Designing a minibinder against DnaA

A phenylalanine projects from a strand of DnaA, the bacterial chromosomal replication initiator protein, beside a helix bearing isoleucine, methionine and leucine side chains. This hydrophobic surface and its polar rim were the site for a 63-residue minibinder. All structures here were modelled, so every effect on binding is a prediction rather than a measurement.

The target sequence was: MPQLKTLSFIEEGQNVILTGPPGTGKSHLAIGLGMEACLAGYRVFFATVPSFINQLKEHRSERTLRSFELKFEKYDLVILDELGYISFDKEGAELLFSHLSLRADRKSTIITSNLSFVQWQEIFHDAVLTAALTDRLTHKSHVLNMNGASYRMRETEEWIKSNEKQVVQN

The starting binder was: MTLAEIFAEVLEEFAERYGLEKLRKAIKNFPGLGDDPNIAKLIKSFLKRLAREEEEEEEEEEQ

Structure prediction before any mutation:
């Protein structure tokens, strides 16, 4: 029943994961939802995944990471765009995991990725961390595979419902 | 299409649908955008363009 445009996923602390090839409208949908959330009075944060990790590393180097963490966990919606375009080192993966964990089960995160969940192991380089992150993000989440052929206005509502618990098996 | 181009499309569609006042309010409540310098430049330029267009519309109405 819940349509993403109603923003009910934010009130329920549910995540949204948009996967699919480049050019299928993932970023456009994520940013559009962010703008709608801002209009509704929610606190929204946006970054690309590579930029977010670089910001975290810089905050740690400047000893401002704890201050950032306090602000980060208060956003009603966080949008992390372009997971999988650039791989990153173990430090970056751990920083990403720890910050997403601050939000677990309480706040909503939208992630866009050009990779399937199985392929995320290629960018994290740690099977245990990848499994933990994937499990954390897919719990109570909306997973949409945007491959260009499966997204229609009427079918979107039904597709979302049928895919709410789908997790790509390793 | 670049992320900046995608942002520009979303902002234009939002402004067309809801109007400039609501767009300005929404952007002010969208922190984190300024932490990416390419996006920060785009938002700043976009808001500056909208302010010019608003002033031109007001001047036309006053005449």
């Amino acid at each position: 029943m819940p349509q993403l445009k109603t923003l009910s996923f934010i009130e329920e602390g549910q995540n949204v994961i948009l996967t699919g090839p480049p050019g299928t409208g993932k970023s456009h949908l994520a940013i559009g939802l962010g703008m709608e959330a801002c209009l509704a009075g929610y606190r929204v944060f946006f970054a690309t995944v590579p930029s977010f990790i670089n910001q975290l590393k810089e905050h740690r180097s400047e000893r401002t990471l704890r201050s950032f963490e306090l602000k980060f966990e208060k956003y009603d919606l966080v949008i992390l765009d372009e997971l999988g375009y650039i791989s990153f080192d173990k430090e970056g993966a751990e920083l990403l995991f720890s910050h997403l964990s601050l939000r677990a089960d309480r706040k909503s995160t939208i992630i866009t990725s050009n990779l399937s969940f199985v392929q995320w192991q290629e960018i994290f380089h740690d099977a245990v961390l990848t499994a933990a992150l994937t499990d954390r993000l897919t719990h109570k989440s909306h997973v949409l595979n945007m491959n260009g052929a499966s997204y229609r206005m009427r079918e979107t509502e039904e597709w979302i419902k049928s895919n709410e618990k789908q997790v790509v098996q390793n | 299409m670049t992320l900046a181009e995608i942002f520009a499309e979303v902002l234009e569609e939002f402004a067309e649908r809801y109007g400039l006042e609501k767009l300005r309010k929404a952007i002010k409540n969208f922190p984190g955008l300024g932490d990416d310098p390419n996006i920060a430049k785009l938002i700043k330029s976009f808001l500056k363009r909208l302010a010019r267009e608003e002033e031109e519309e007001e001047e036309e109405e006053e005449q």

At the outset, the binder's first helix lay along the target helix that carries Ser27 through Leu39, and its second helix met the target's Cys38 and Leu39. The following loop set the binder's Phe30 between that target helix and the strand bearing Phe46. Each candidate added binder mutations to the incumbent, the best design so far, and was compared with it.

The first candidate was F14L+D36Q. In the binder's first helix, Phe14 had rested on the target's Met35 and Leu39, while loop residue Asp36 had grazed the target's Ser51. The pair was expected to reduce affinity and was dropped. Leu14 met the target's Glu36 and Leu39, and Gln36 hydrogen-bonded to its Asp81 and Glu82. The whole binder shifted, taking Leu3 off the target's Phe46, and this displacement may have outweighed the new bonds.

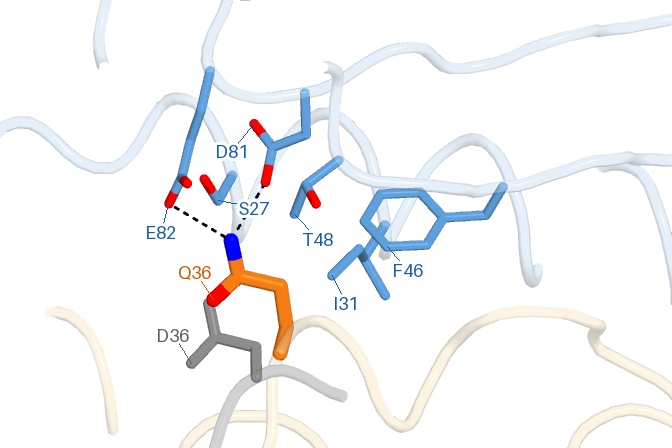
D36Q is shown with the old binder laid onto the new pose, the old side chain gray, the new one orange, and target residues including Phe46, Asp81 and Glu82 blue. These views use one predicted model apiece and draw its polar contacts as dashes; only those that persist from model to model count as bonds in the text.

Next came E9M+F30Y+G32Y. Phe30 had nestled among the target's Gly34, Met35, Cys38 and Val44 through Phe46, whereas Glu9 had only brushed its His28, and Gly32 its strand. Predicted affinity was about the same, and the incumbent stayed. Met9 settled on the target's His28, but Tyr30 lost its hold on target Phe45 and Phe46, so gains and losses may have cancelled.

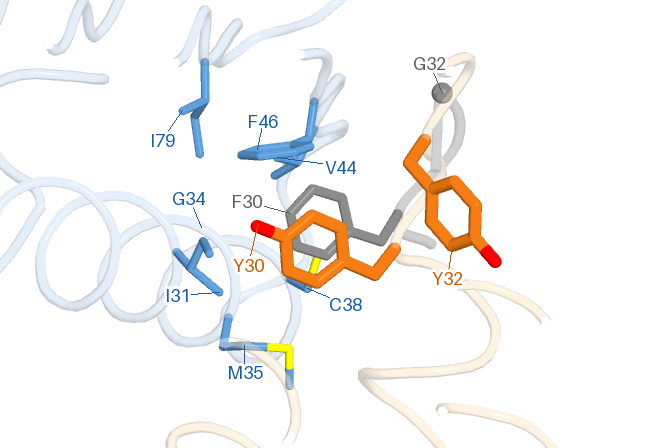
F30Y and G32Y are shown with the target's Met35, Cys38, Val44 and Phe46.

E9A+Q63N altered Glu9, at the fringe of the target's His28, and the terminal Gln63, which had no lasting partner. It was expected neither to help nor to hurt and was not kept. Both new residues stayed as peripheral as the old, which probably explains the indifference, although the binder's Pro31 slipped off the target's Tyr75.

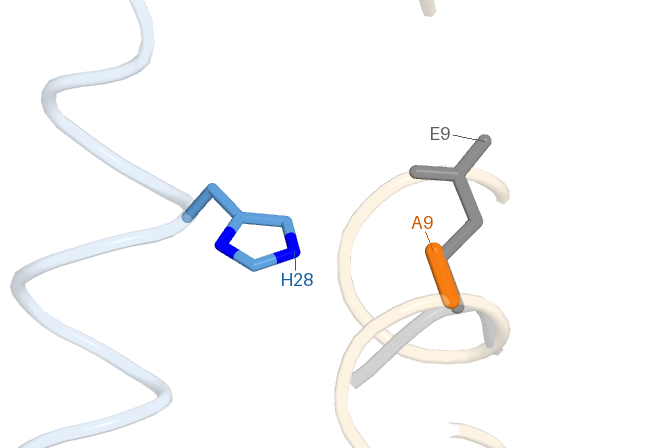
E9A is shown beside the target's His28.

In L3V+F7H+L23V, the original Leu3 and Phe7 of the first helix had both leaned on the target's Phe46, with Phe7 also covering its Ile31. Leu23, in the second helix, had skimmed the target's Met35. This combination was expected to reduce affinity greatly and was discarded. The binder could no longer be placed reliably, leaving its contacts unknown. A shorter valine and a more polar histidine plausibly covered the hydrophobic patch too poorly.

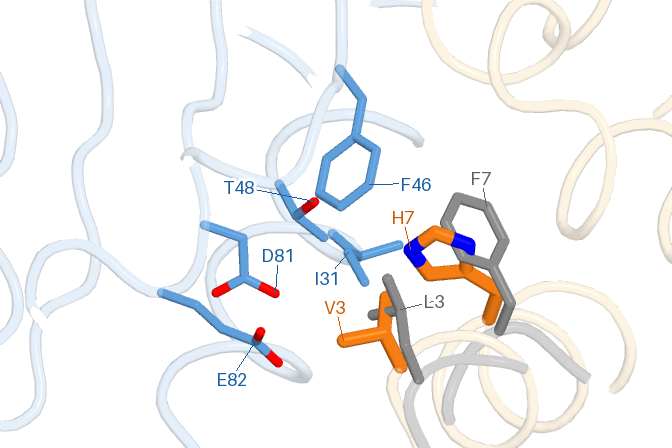
L3V and F7H are shown with the target's Ile31 and Phe46.

I6M+F30Y changed Ile6, which had lain against the target's Ser27 and His28, along with Phe30 between the target's helix and strand. The mutations were expected to hurt, so the incumbent stood. Met6 additionally reached the target's Ile31, and Tyr30 kept most of the old ring's neighbors, losing target Phe45. These small differences did not explain the result.

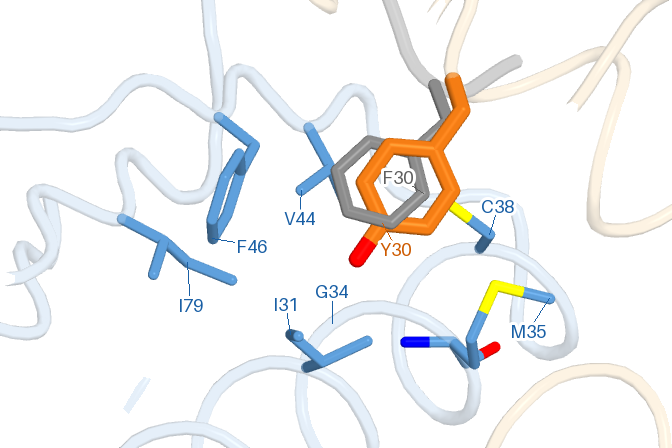
F30Y is shown among the target's Gly34, Met35, Cys38, Val44 and Phe46.

R17K+P31D replaced Arg17, which had scarcely reached the target's Glu36, and loop residue Pro31, which had sat against its Tyr75. This candidate was expected to enhance affinity greatly and became the incumbent. Lys17 formed a salt bridge with the target's Glu36. Asp31 formed one with the target's Arg43, hydrogen-bonded to its Tyr75, and made backbone hydrogen bonds to its Val44 and Phe46. The backbone of the binder's Asn29 also paired with Val44. Proline lacks an amide hydrogen and restricts the chain, so its replacement probably let the loop pair with the strand edge, though neither mutation was tested alone.

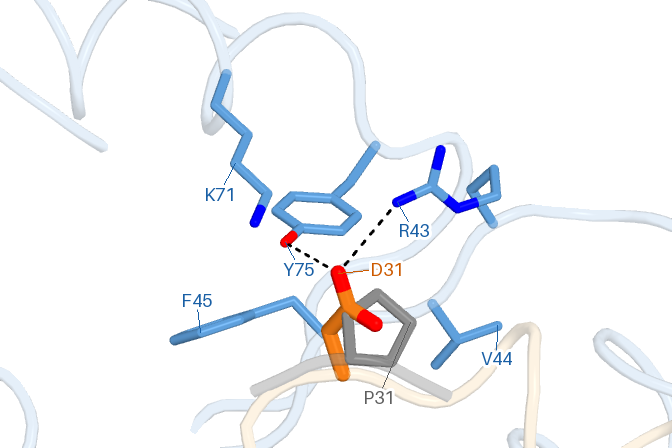
P31D is shown with the target's Arg43, Val44, Phe45, Lys71 and Tyr75.

On that background, A26D+D35L changed Ala26, tucked from the second helix against the target's Cys38, and loop residue Asp35, hydrogen-bonded to its Gln55. A large loss of affinity was predicted, and neither mutation was retained. Asp26 lay on the target's Leu39, while Leu35 touched its Phe45 and Gln55 without the hydrogen bond. Pressing a carboxylate against a nonpolar surface was a likely cost, as was losing the polar link.

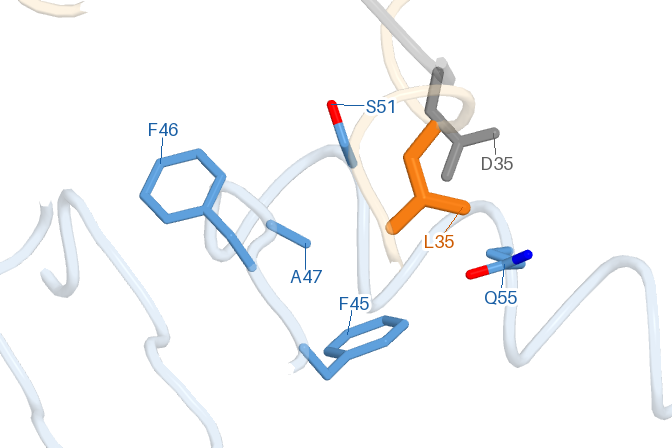
D35L is shown near the target's Phe45, Ser51 and Gln55.

I6V+V10A+F14I trimmed the first helix, where Ile6 had covered the target's Ser27 and His28, Val10 its His28 and Ile31, and Phe14 its Met35 and Leu39. The set was expected to hurt badly and was rejected. Val6 moved toward the target's Ile31 and Ile14 kept the same partners, but Ala10 hardly reached the surface, and the binder's Glu13 lost its hydrogen bond to target His28. The smaller side chains presumably buried too little hydrophobic area.

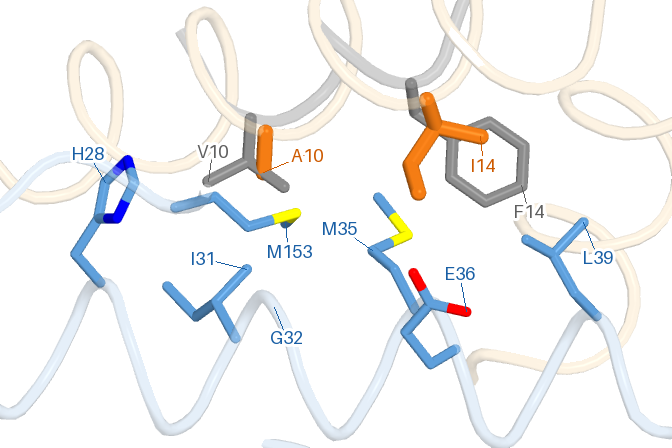
F14I and V10A are shown with the target's His28, Ile31, Met35 and Leu39.

V10L+N29R+F30W enlarged Val10, which had lain on the target's His28 and Ile31, together with Asn29 and Phe30, both engaged with its Cys38 and Val44. Little change in affinity was expected, and the incumbent remained. Leu10 added the target's Gly32 and Met35, Arg29 its Gly41 and Tyr42, and Trp30 its Ile31. The binder's Glu13 and Lys17 lost their polar links, however, perhaps offsetting the extra packing.

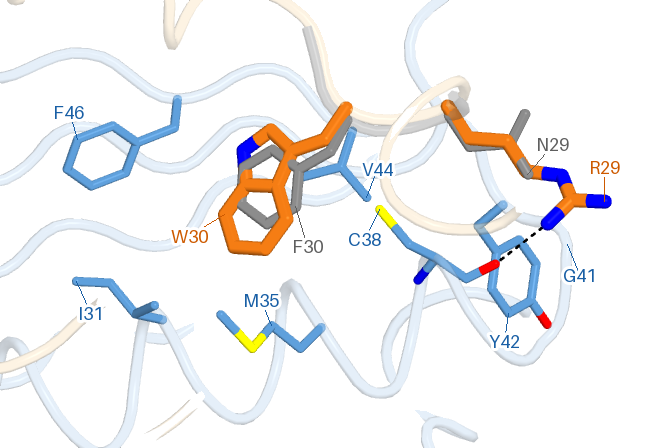
F30W and N29R are shown with the target's Ile31, Cys38, Tyr42 and Val44.

A26I+F30N acted on Ala26, beside the target's Cys38, and Phe30, which had spanned the gap from its Met35 to its Phe46. The candidate was expected to reduce affinity and was set aside. Ile26 touched the target's Cys38 and Leu39. Asn30 hydrogen-bonded to the backbone of target Val44 but gave up most of the ring's packing, for which a small amide was probably a poor substitute.

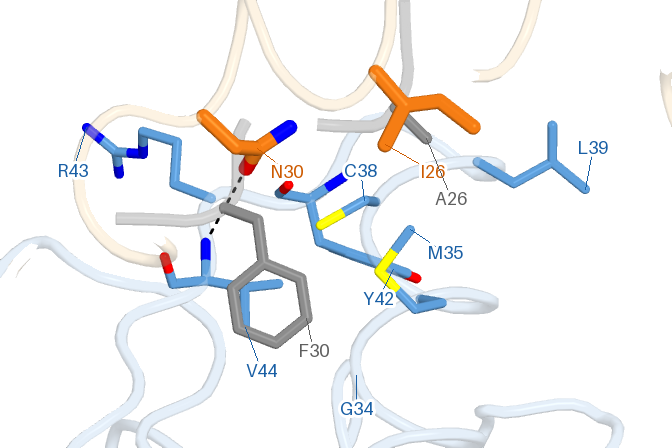
F30N and A26I are shown with the target's Met35, Cys38, Leu39 and Val44.

L23Y+A26Y put tyrosines into the second helix, where Leu23 had made glancing contact with the target's Met35 and Ala26 had abutted its Cys38. Together they were expected to hurt severely, and the incumbent was kept. No dependable binding arrangement emerged. Crowding by the large rings was one possible cause, though there were no contacts to confirm it.

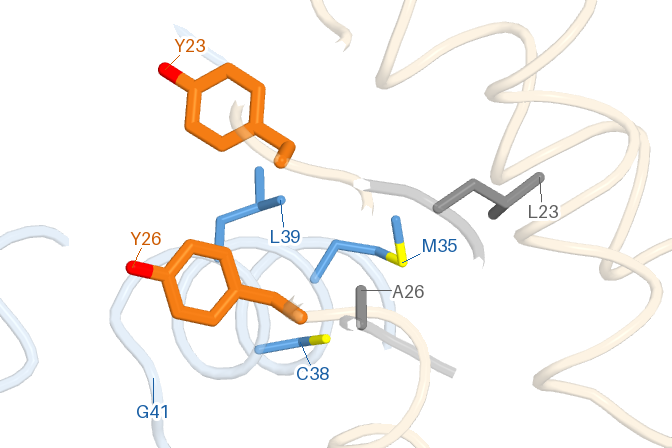
A26Y and L23Y are shown with the target's Met35, Cys38 and Leu39.

E13L+Y18F concerned polar groups on the first helix: Glu13 had hydrogen-bonded to the target's His28, and Tyr18 to its Glu36 while resting on its Leu39. Predicted affinity fell, so the pair was dropped. Leu13 met the target's Glu157 and Ile160 instead, and Phe18 retained only Leu39. Neither new side chain could hydrogen-bond, which suggested that at least one of the old bonds mattered.

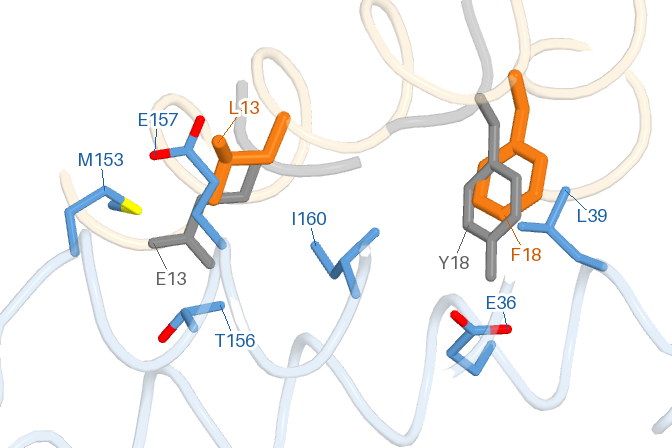
E13L and Y18F are shown with the target's Glu36, Leu39, Glu157 and Ile160, the old binder laid onto the new pose.

K17Y+L33Y replaced Lys17, the salt-bridge partner of the target's Glu36, and loop residue Leu33, which had lain on its Phe46. The effect was predicted to be roughly neutral, and the incumbent held. Tyr17 merely brushed the target's Lys5, and Tyr33 its Phe46. Since the salt bridge seemed dispensable, the earlier gain may have owed more to P31D than to R17K.

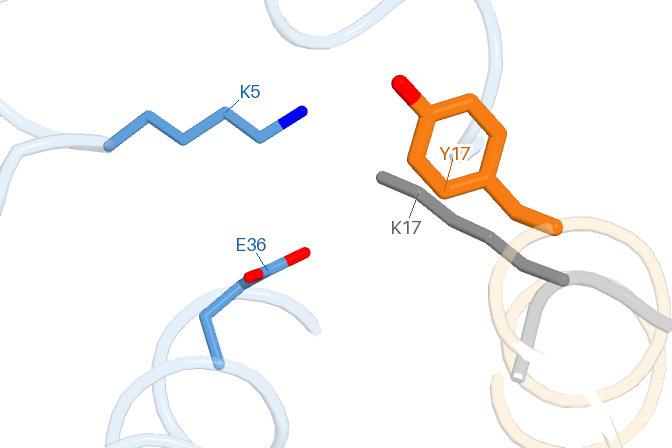
K17Y is shown with the target's Lys5 and Glu36.

In I27L+L33P+E62N, Ile27 of the second helix had fallen just short of firm contact with the target's Met35, Leu33 had rested on its Phe46, and Glu62 of the third helix had no regular partner. This candidate was expected to enhance affinity and took over as incumbent. Leu27 now packed against the target's Met35, Pro33 stayed on its Phe46, and Asn62 remained unengaged. A better fit at the methionine or a stiffer loop may have outweighed a few lost contacts, including the hydrogen bond from binder Asp35 to target Gln55, but the contributions could not be separated.

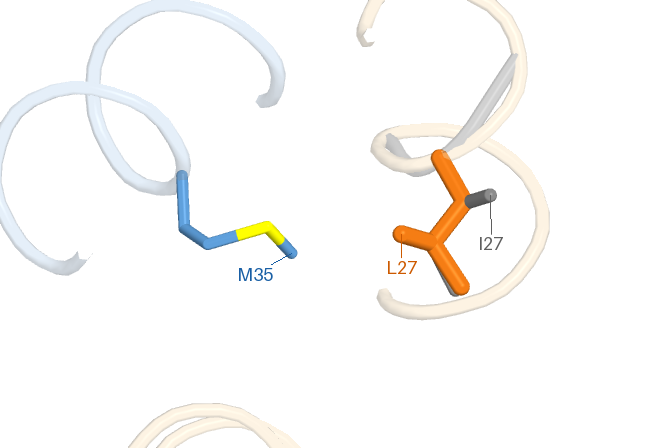
I27L is shown beside the target's Met35.

E16K+Q63N changed Glu16 in the first helix and Gln63 at the chain's end, neither in steady contact with the target. No appreciable effect on affinity was expected, and it was not adopted. The replacements also stayed clear of the interface, a likely reason. A salt bridge between the binder's Asp31 and the target's Lys71 disappeared without evident cost.

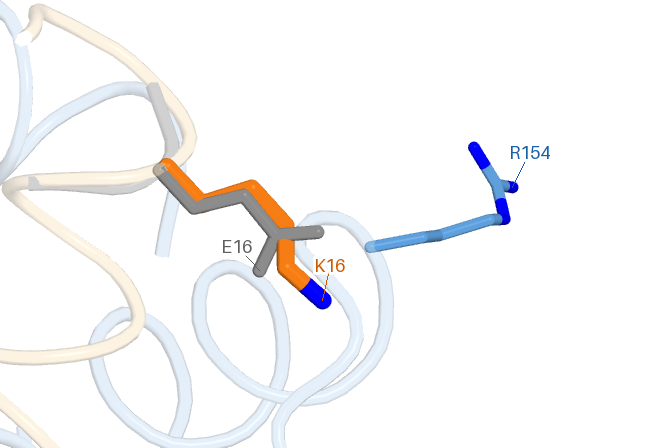
E16K is shown with the target's Arg154.

L3R+I6Q placed polar side chains where Leu3 had touched the target's Phe46 and Ile6 its Ser27 and His28. The exchange was expected to hurt and was rejected. Arg3 formed salt bridges with the target's Asp81 and Glu82 but left Phe46, and Gln6 only skimmed the target's Ser27 and Ile31. The new charge pairs apparently did not repay the lost hydrophobic packing.

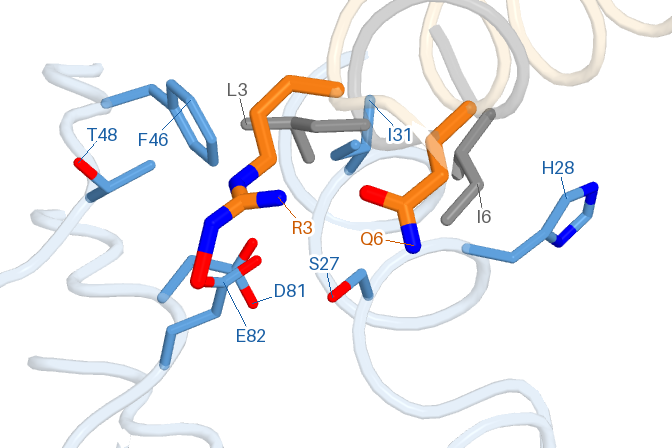
L3R and I6Q are shown with the target's Ser27, His28, Phe46, Asp81 and Glu82.

E16K+N38D combined changes at Glu16 and at Asn38 in the third helix, both without persistent target partners. Affinity was expected to stay about level, leaving the incumbent in place. Lys16 and Asp38 found no lasting partners either, so their charges probably mattered little to the interface.

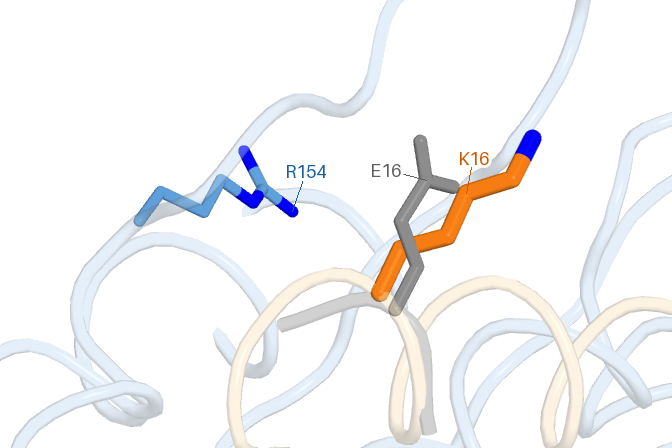
E16K is shown in this candidate alongside the target's Arg154.

The best design overall carried R17K+I27L+P31D+L33P+E62N, a set expected to enhance affinity greatly over the starting binder.

Its sequence was: MTLAEIFAEVLEEFAEKYGLEKLRKALKNFDGPGDDPNIAKLIKSFLKRLAREEEEEEEEENQ

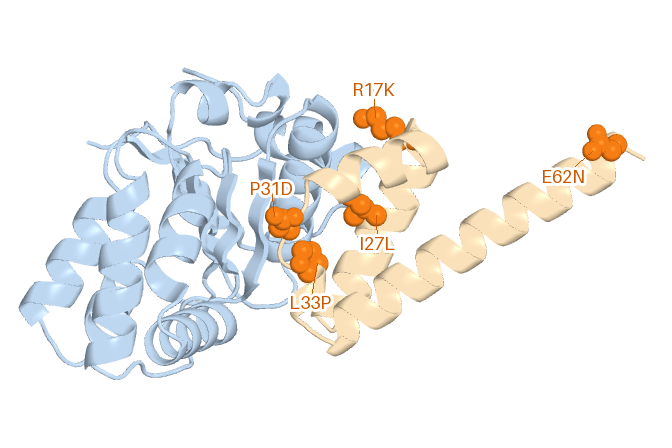
The whole final complex is shown with the target pale blue, the binder pale orange, and side chains that differ from the start as orange spheres.

The predictions favored a binder whose first helix presented a well-filled hydrophobic face, with Leu3, Ile6, Phe7, Val10, Leu11 and Phe14 covering the target's His28, Ile31, Met35, Leu39 and Phe46. Along its border they favored hydrogen-bonding side chains, Glu13 for the target's His28 and Tyr18 for its Glu36. The second helix did best with a small alanine at position 26, against the target's Cys38, and a leucine at 27, against its Met35.

In the binder's loop, the models preferred an aromatic ring at position 30 and an aspartate at 31, whose backbone paired with the target strand while its side chain met the target's Arg43, Lys71 and Tyr75. Proline suited binder position 33, while positions 9, 16, 17, 38 and 63 appeared tolerant. Because mutations came in groups, these assignments remained inferences. On that basis, the changes to avoid were shrinking the hydrophobic face or making it polar, stripping the hydrogen bonds at its border, putting a small polar residue at 30, and introducing charge or bulk at 26.